# Fitting a nanobody to a bacterial monooxygenase

This site on a bacterial antibiotic biosynthesis monooxygenase poses a mixed chemical problem. Its helices and strands form a hydrophobic pocket bordered by polar and charged groups, so a binder must cover nonpolar surface while replacing the hydrogen bonds that those groups would otherwise make with water.

Target sequence: MDIYHVWCNLKPGVDDTEFADSAHAYLQHLCEEGSLANYRLTRRKLGLGHPNLPEWNILLEFEDMTQMDQAFSSVASRADPVESFHYAVNSKVQDVFFALYRDFPDAFRERGEERF

Starting nanobody: QVQLVETGGGLVQPGGSLRLSCTASGFTITDYWMRWVRQAPGKGLEWLSGIYGERGDTTYADSVKGRFTISRDNAKNTLYLQMNSLQPDDTAVYFCAALAVIMFGTVSDDEELEYWGQGTQVTVSS

Here is the predicted structure of the unmutated complex.
């Protein structure tokens, strides 16, 4: 799978449960339209972590890069209902980091096919 | 005005090579996730490769890894796709596309979030 990692903080005054409700609604909508396979919404526990990482870590799991591209294009269209869901989350966050990861090994990196 | 213009498509024999170019105007390609996507006859869009960030970190679909190479020239604001070992099933319209990273992020209401070129035809046949 291709895993899109997001780190973010909330803007000042944003209620954490309200953010979580908005994030779940947004990401569940993406799952229902078939542009997202699965997700996890997580919050840093006990302050344990690198000091530069924001408080929230959100994992978006895509079947492949084609599904991820479709999801990004859907949000980029600014069409409802996805625009309303995206705005409800995007208006609440700041300090956003992201990275794209993939499960390792993948179908083409089997044992004995590694390159040095 | 924003524009993406692809060039370098054409007819090639199996096992041949082509280099596609995509020149961007109206925006800086290093600010976007730049990607190549293709559409084979009667099929949906297939993402092939992308390049992002100042370092130019690259990613590839498994179907083209080792045969295709994405690159860019930031001074020319131009994206490239070098395609080697082409086979008949690589026949498609190839698109250059730019995408703002917006899943969780701040975007101005006045910004376009996605740009596409018109595409260039690649035909692999004897």
């Amino acid at each position: 799978m291709d895993i899109y990692h997001v780190w973010c903080n909330l803007k000042p005054g944003v209620d954490d449960t309200e953010f979580a409700d908005s994030a779940h609604a947004y990401l569940q909508h993406l799952c229902e339209e078939g542009s997202l396979a699965n997700y996890r919404l997580t919050r840093r526990k006990l302050g344990l972590g690198h000091p530069n990482l924001p408080e929230w870590n959100i994992l978006l799991e895509f079947e492949d890069m084609t599904q991820m591209d479709q999801a990004f294009s859907s949000v980029a269209s600014r069409a409802d209902p996805v625009e309303s869901f995206h705005y409800a989350v995007n208006s609440k966050v700041q300090d956003v980091f992201f990275a794209l990861y993939r499960d390792f090994p993948d179908a083409f990196r089997e044992r004995g096919e590694e390159r040095f | 005005q924003v524009q993406l213009v692809e060039t370098g498509g054409g007819l090639v024999q199996p096992g041949g090579s082509l280099r596609l170019s995509c020149t961007a105007s109206g925006f800086t390609i290093t600010d976007y996730w730049m990607r190549w996507v293709r559409q084979a006859p009667g099929k949906g869009l297939e993402w092939l490769s992308g390049i992002y960030g100042e370092r130019g970190d690259t990613t590839y679909a498994d179907s083209v890894k080792g045969r295709f190479t994405i690159s860019r020239d930031n001074a020319k604001n131009t994206l490239y796709l070098q395609m080697n070992s082409l086979q008949p099933d690589d026949t498609a319209v190839y698109f250059c596309a730019a995408l703002a990273v917006i899943m969780f992020g701040t975007v101005s209401d006045d910004e376009e979030l996605e740009y596409w070129g018109q595409g260039t035809q690649v035909t692999v046949s004897s």

However plausible they look, all structures and binding effects here are computed rather than measured. Numbering runs sequentially along each chain and follows no antibody scheme. Each variant is built on and compared with the current lead, initially the starting nanobody.

## The helical face

Is the p.Arg35Asn variant worth synthesizing for tighter binding? No, it is predicted to bind worse. Binder Arg35, in CDR1, forms a salt bridge with target Asp69. Shorter, neutral asparagine cannot replace that charge pair, a likely cause, though the variant has no reliable modelled placement.

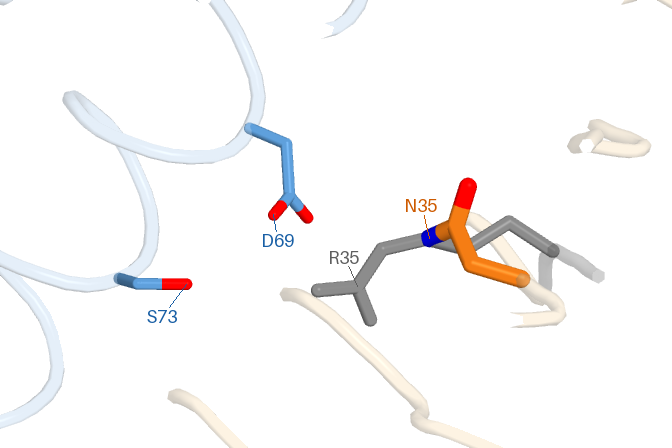
The p.Arg35Asn swap beside target Asp69 and Ser73, with the old side chain gray, the new one orange and target residues blue. These views use one predicted model apiece and draw its polar contacts as dashes; the text follows the consensus of the predictions, so the two can differ.

Should we expect p.Ile102Leu + p.Glu111Tyr to leave binding intact, or change it? Expect a change for the worse. In CDR3, Ile102 rests against target Val75 and Ala76, while Glu111 has a backbone hydrogen bond with target Arg78. The new arrangement is uncertain, and neither swap can be blamed alone.

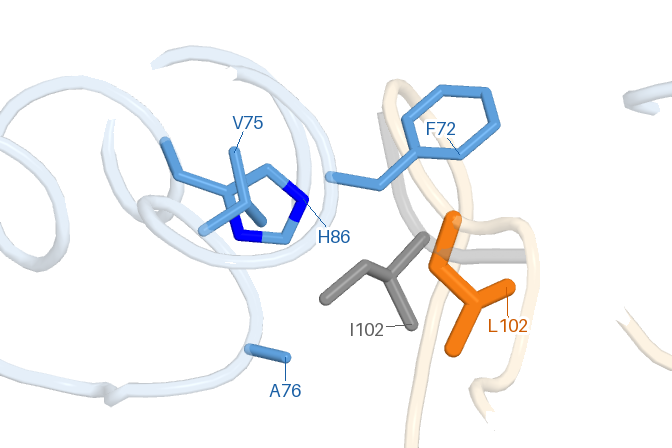
The p.Ile102Leu swap near target Phe72, Val75, Ala76 and His86.

Would p.Val101Leu + p.Thr106Ser outcompete the current lead? Yes, it is predicted to, and both CDR3 swaps are kept. Val101 touches target Tyr4, Phe72 and Phe98; leucine retains Phe72, reaches Met68 and makes a backbone hydrogen bond with Tyr4. Ser106 preserves threonine's backbone bond with target Asn90. Leucine's longer reach may help, but its effect is not isolated.

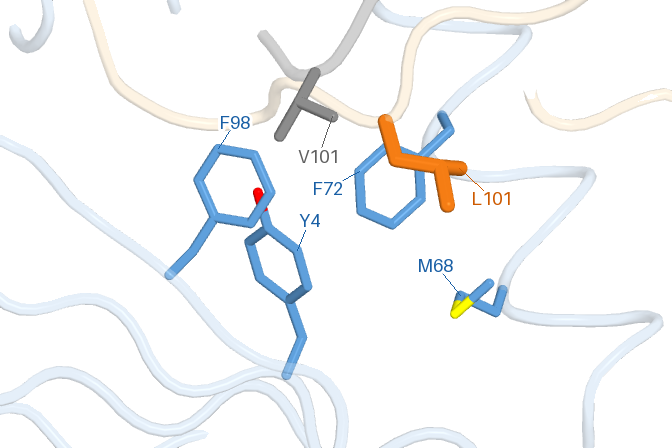
The p.Val101Leu swap among target Tyr4, Met68, Phe72 and Phe98.

Is p.Ala100Met + p.Leu101Met + p.Val107Tyr worth making for tighter binding? Yes, predicted binding improves, and all three carry forward. Val107 only grazes the target, whereas tyrosine lies against target Arg78 and His86 and hydrogen-bonds with Glu83 and His86. Met101 keeps leucine's contacts, and Met100 has no persistent partner. Tyrosine's ring and hydroxyl plausibly suit this polar rim, although the credit belongs to the set.

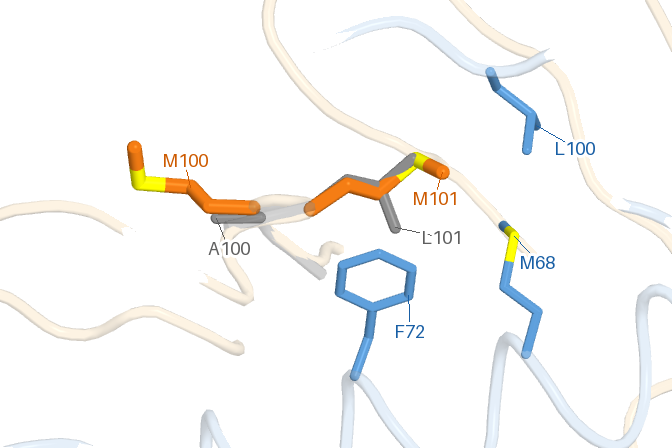
The p.Ala100Met + p.Leu101Met swaps near target Met68, Phe72 and Leu100.

## The pocket and its rim

Should p.Phe104Trp leave binding intact, or change it? Predicted binding stays about the same, so the current lead keeps phenylalanine. This CDR3 ring sits among target Val6, Tyr26, Leu27, Ile58, Leu60 and Val89. Tryptophan loses Leu60 but adds target Phe19, Ala23 and Val96. The pocket apparently accepts a larger ring without rewarding it.

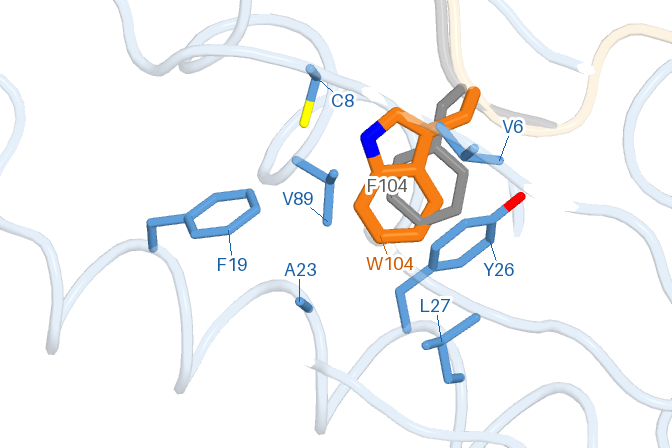
The p.Phe104Trp swap among target Val6, Phe19, Ala23, Tyr26, Leu27 and Val89.

Would p.Gly105Glu outcompete the current lead? Yes, by a wide predicted margin, and it is kept. The backbone hydrogen bond at binder position 105 moves from target Asn90 to His86, and glutamate leans on target Val96. No salt bridge appears for it. Replacing flexible glycine may steady CDR3 while adding packing, though neighboring contacts also shift.

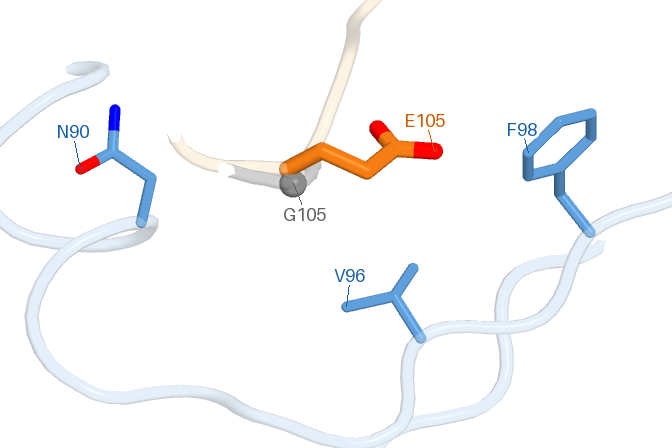
The p.Gly105Glu swap beside target Asn90, Val96 and Phe98.

Is p.Tyr107Asn worth synthesizing for a tighter complex? No, it is expected to bind worse. Tyrosine's packing against target Arg78 and His86 and its hydrogen bond with Glu83 disappear, and asparagine finds no lasting replacement. Polarity alone seems insufficient without the ring's reach and surface.

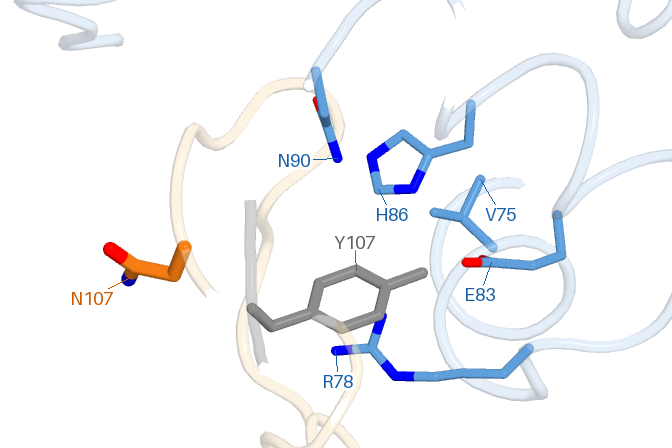
The p.Tyr107Asn swap near target Arg78, Glu83 and His86.

Should we expect p.Met103Pro + p.Glu105Leu to preserve binding, or change it? Expect a large change for the worse. Binder Met103 nestles among target Tyr4, Tyr26, Leu60, Ala71, Phe72 and Val75, with backbone hydrogen bonds to Tyr26 and His86. Proline instead meets target Val96 and Phe98, while Leu105 moves to target Val6, Cys8 and Val89. Binder Phe104 loses several pocket contacts. The loop appears rearranged, perhaps because proline restricts the backbone and lacks an amide hydrogen.

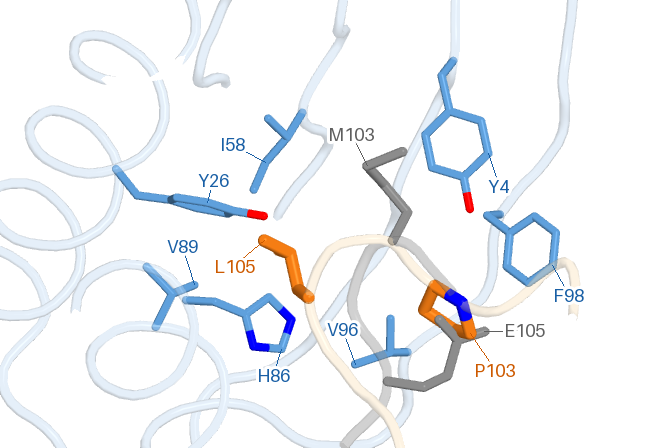
The p.Met103Pro + p.Glu105Leu swaps near target Tyr26, Val89, Val96 and Phe98, with the old binder laid onto the new pose.

Would p.Met101Gln + p.Phe104His + p.Ser106Glu outcompete the current lead? No, it is predicted to lose badly. Met101 touches target Phe72, Phe104 occupies the pocket, and Ser106 adjoins target Asn90. Burying more polar groups is probably costly, but the variant cannot be placed reliably enough to examine its contacts.

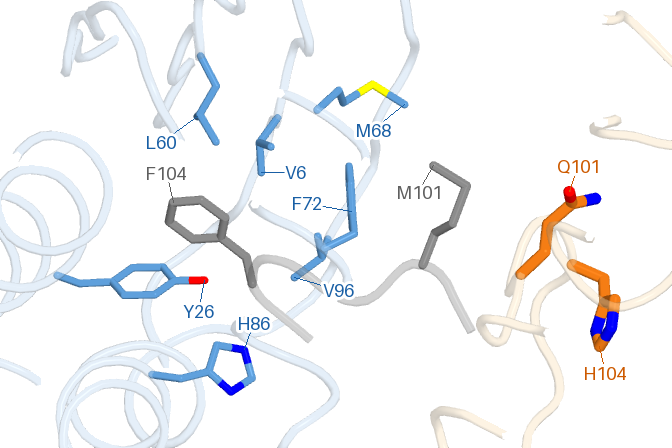
The p.Met101Gln + p.Phe104His swaps near target Val6, Tyr26 and Phe72, with the variant laid onto the earlier pose.

Is p.Thr59Ser + p.Ile102Tyr + p.Asp109Trp worth making to tighten binding? No, predicted binding is far worse. Binder position 59, in CDR2, loses a faint contact with target Met65, position 102 remains loosely engaged, and Trp109 retains the backbone bond with target Arg78. Binder Met103 loses its packing against target Tyr26, but these small changes do not explain so large a drop.

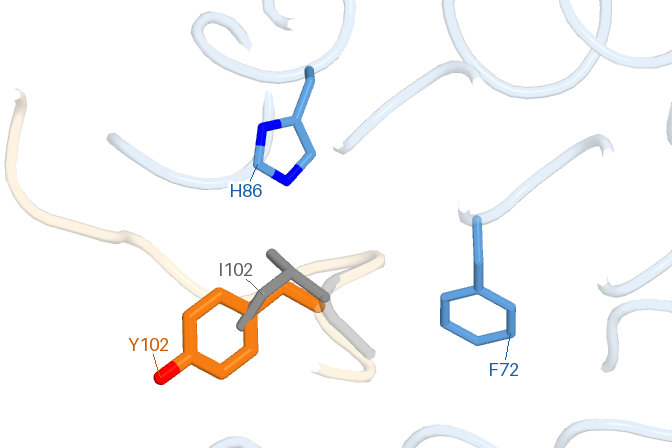
The p.Ile102Tyr swap beside target Phe72 and His86.

## CDR3 and the flanking helices

Should p.Met103Tyr + p.Tyr107Val + p.Glu114Gln leave binding intact, or alter it? The prediction is a sharp decline. Tyr103 keeps most of methionine's packing but loses the backbone bonds with target Tyr26 and His86. Val107 gives up tyrosine's rim interactions and merely brushes target Arg78. Gln114 still hydrogen-bonds with target Ser73, through that residue's backbone. The losses at binder positions 103 and 107 could both contribute.

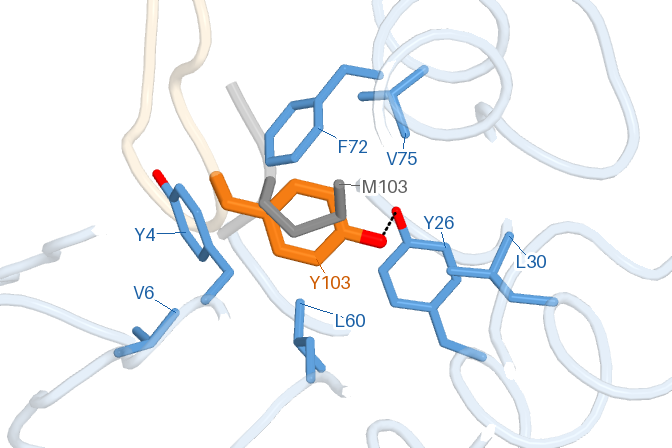
The p.Met103Tyr swap among target Tyr4, Tyr26, Leu60, Phe72 and Val75.

Would p.Leu99Met + p.Glu114Gln outcompete the current lead? Yes, it is expected to, and both swaps carry forward. Leu99 contacts target Phe72, while methionine also reaches Ser73 and Ala76. Gln114 trades glutamate's hydrogen bond with target Ser73 for packing against Ala76. Together they may cover this helix better.

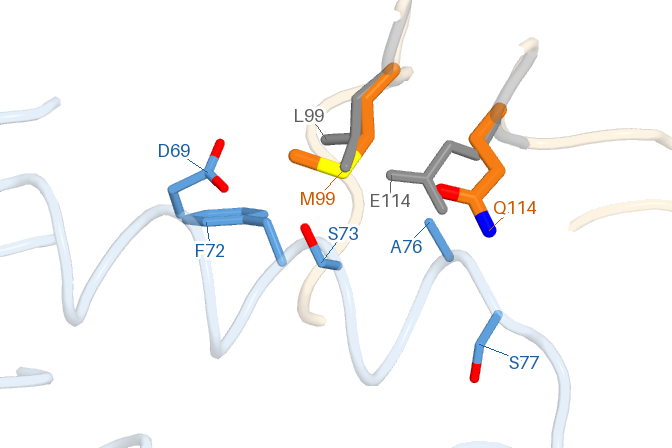
The p.Leu99Met + p.Glu114Gln swaps along target Phe72, Ser73 and Ala76.

Is p.Met103Phe + p.Ser106Asp worth synthesizing for higher affinity? No, computed binding is far worse. Phe103 keeps the backbone bonds and much of the packing, exchanging target Tyr4 for Tyr26 and Leu30. Asp106 has only a glancing contact with target Asn90, where serine sits snugly. A rigid ring or an added charge may fit poorly, but the contacts do not settle the cause.

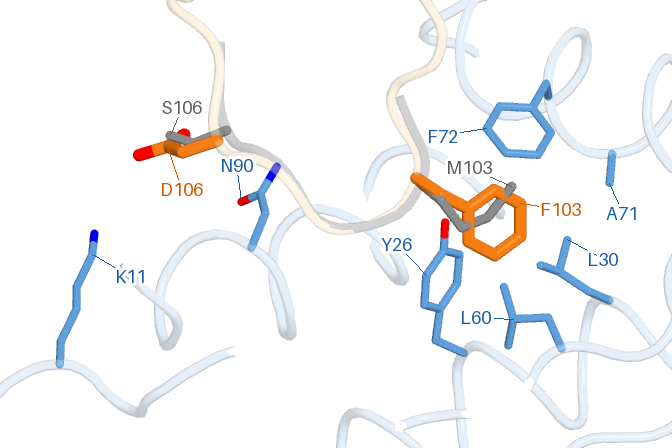
The p.Met103Phe + p.Ser106Asp swaps near target Lys11, Tyr26, Leu30 and Asn90.

## Across the binding face

Should we expect p.Trp33Tyr + p.Arg35Tyr + p.Phe104Trp to leave binding intact, or change it? Expect it to become much weaker. In the current lead, CDR1 holds target Asp69 through a Trp33 hydrogen bond and the Arg35 salt bridge. The variant yields no trustworthy arrangement. Since p.Phe104Trp alone is tolerated in an earlier lead, suspicion falls on the CDR1 pair.

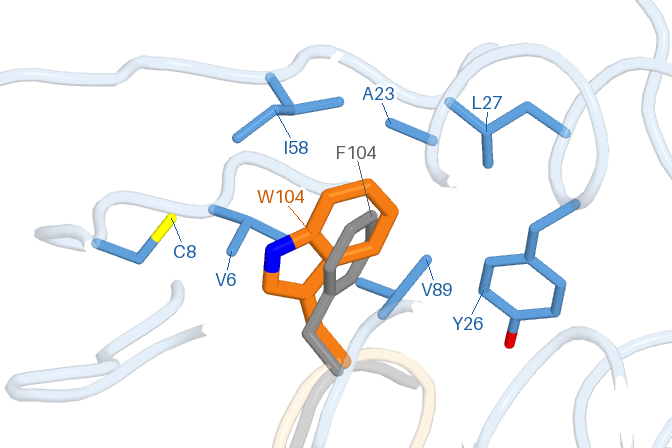
The p.Phe104Trp swap among target Val6, Tyr26, Leu27, Ile58 and Val89.

Would p.Arg55Leu + p.Glu105Tyr + p.Leu113Val outcompete the current lead? No, it is predicted to fall far behind. Tyr105 keeps the backbone bond with target His86 and adds one with Asn90, but loses glutamate's packing against Val96 and Phe98. Val113 retains target Ala76 but not Arg78, and binder position 55, in CDR2, has no stable partner either way. Lost packing may outweigh the new polar contacts.

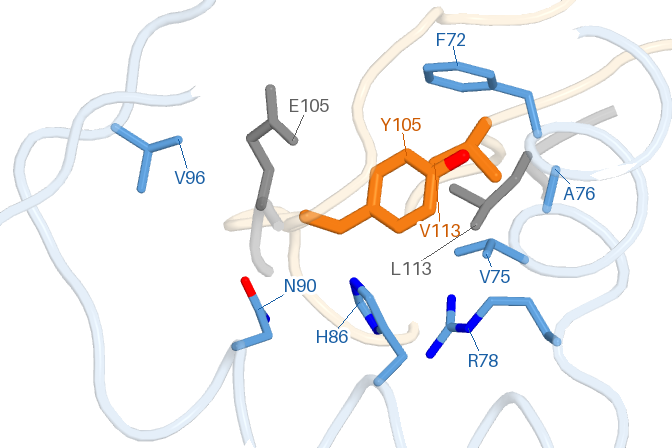
The p.Glu105Tyr + p.Leu113Val swaps near target Ala76, Arg78, His86, Asn90 and Val96.

Is p.Trp33Tyr + p.Ile102Thr + p.Phe104Ala worth making for tighter binding? No, it is predicted to bind far worse. Tyr33 loses the hydrogen bond with target Asp69, Thr102 loosens the contact with target Val75, and Ala104 scarcely reaches the pocket walls. An emptied pocket is a plausible cause, although all three side chains shrink together.

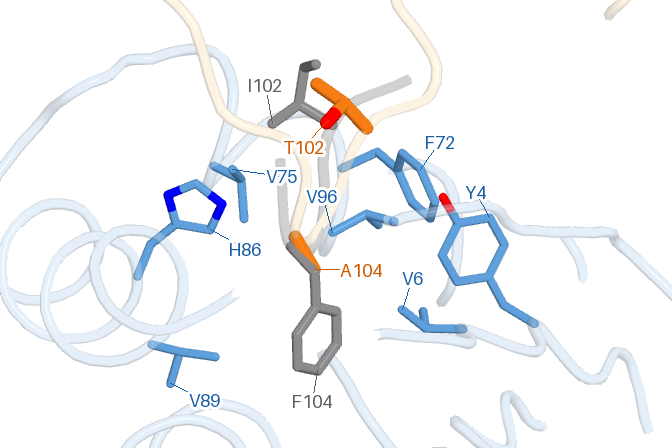
The p.Ile102Thr + p.Phe104Ala swaps near target Val6, Phe72, Val75 and Val89.

## The whole interface

The best design overall carries p.Leu99Met + p.Ala100Met + p.Val101Met + p.Gly105Glu + p.Thr106Ser + p.Val107Tyr + p.Glu114Gln. It is predicted to bind far better than the start, and its interface is modelled with confidence.

Final nanobody: QVQLVETGGGLVQPGGSLRLSCTASGFTITDYWMRWVRQAPGKGLEWLSGIYGERGDTTYADSVKGRFTISRDNAKNTLYLQMNSLQPDDTAVYFCAAMMMIMFESYSDDEELQYWGQGTQVTVSS

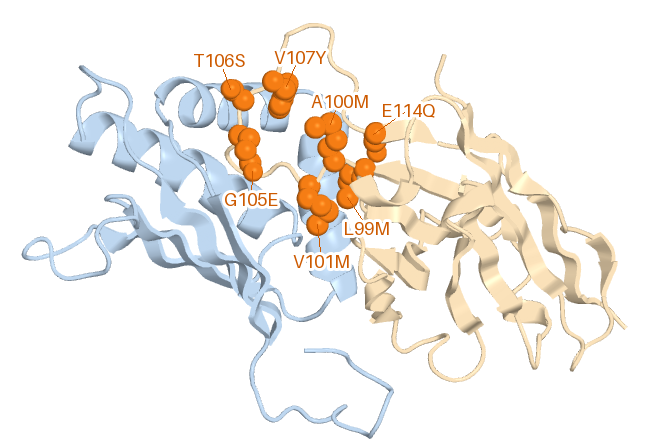
The final complex, with the target pale blue, the binder pale orange and side chains that differ from the start as orange spheres.

The predictions favor a hydrophobic CDR3 core, with flexible Met103 and a large aromatic at position 104, where phenylalanine suffices. At the rim they favor Glu105 over glycine, lying against target Val96 and Phe98, and Tyr107 over asparagine, spanning target Arg78, Glu83 and His86. On the helical face they favor binder Arg35 and Trp33 meeting target Asp69, with binder Met99 and Met101 covering target Phe72. Single swaps support the choices at binder positions 35, 104, 105 and 107; the rest are inferred from combinations.

The predictions argue against removing the Arg35 salt bridge or shortening Tyr107. With less certainty about individual swaps, they also disfavor a small or polar residue at binder position 104, proline or an aromatic at 103, an acid at 106, and replacement of Ile102.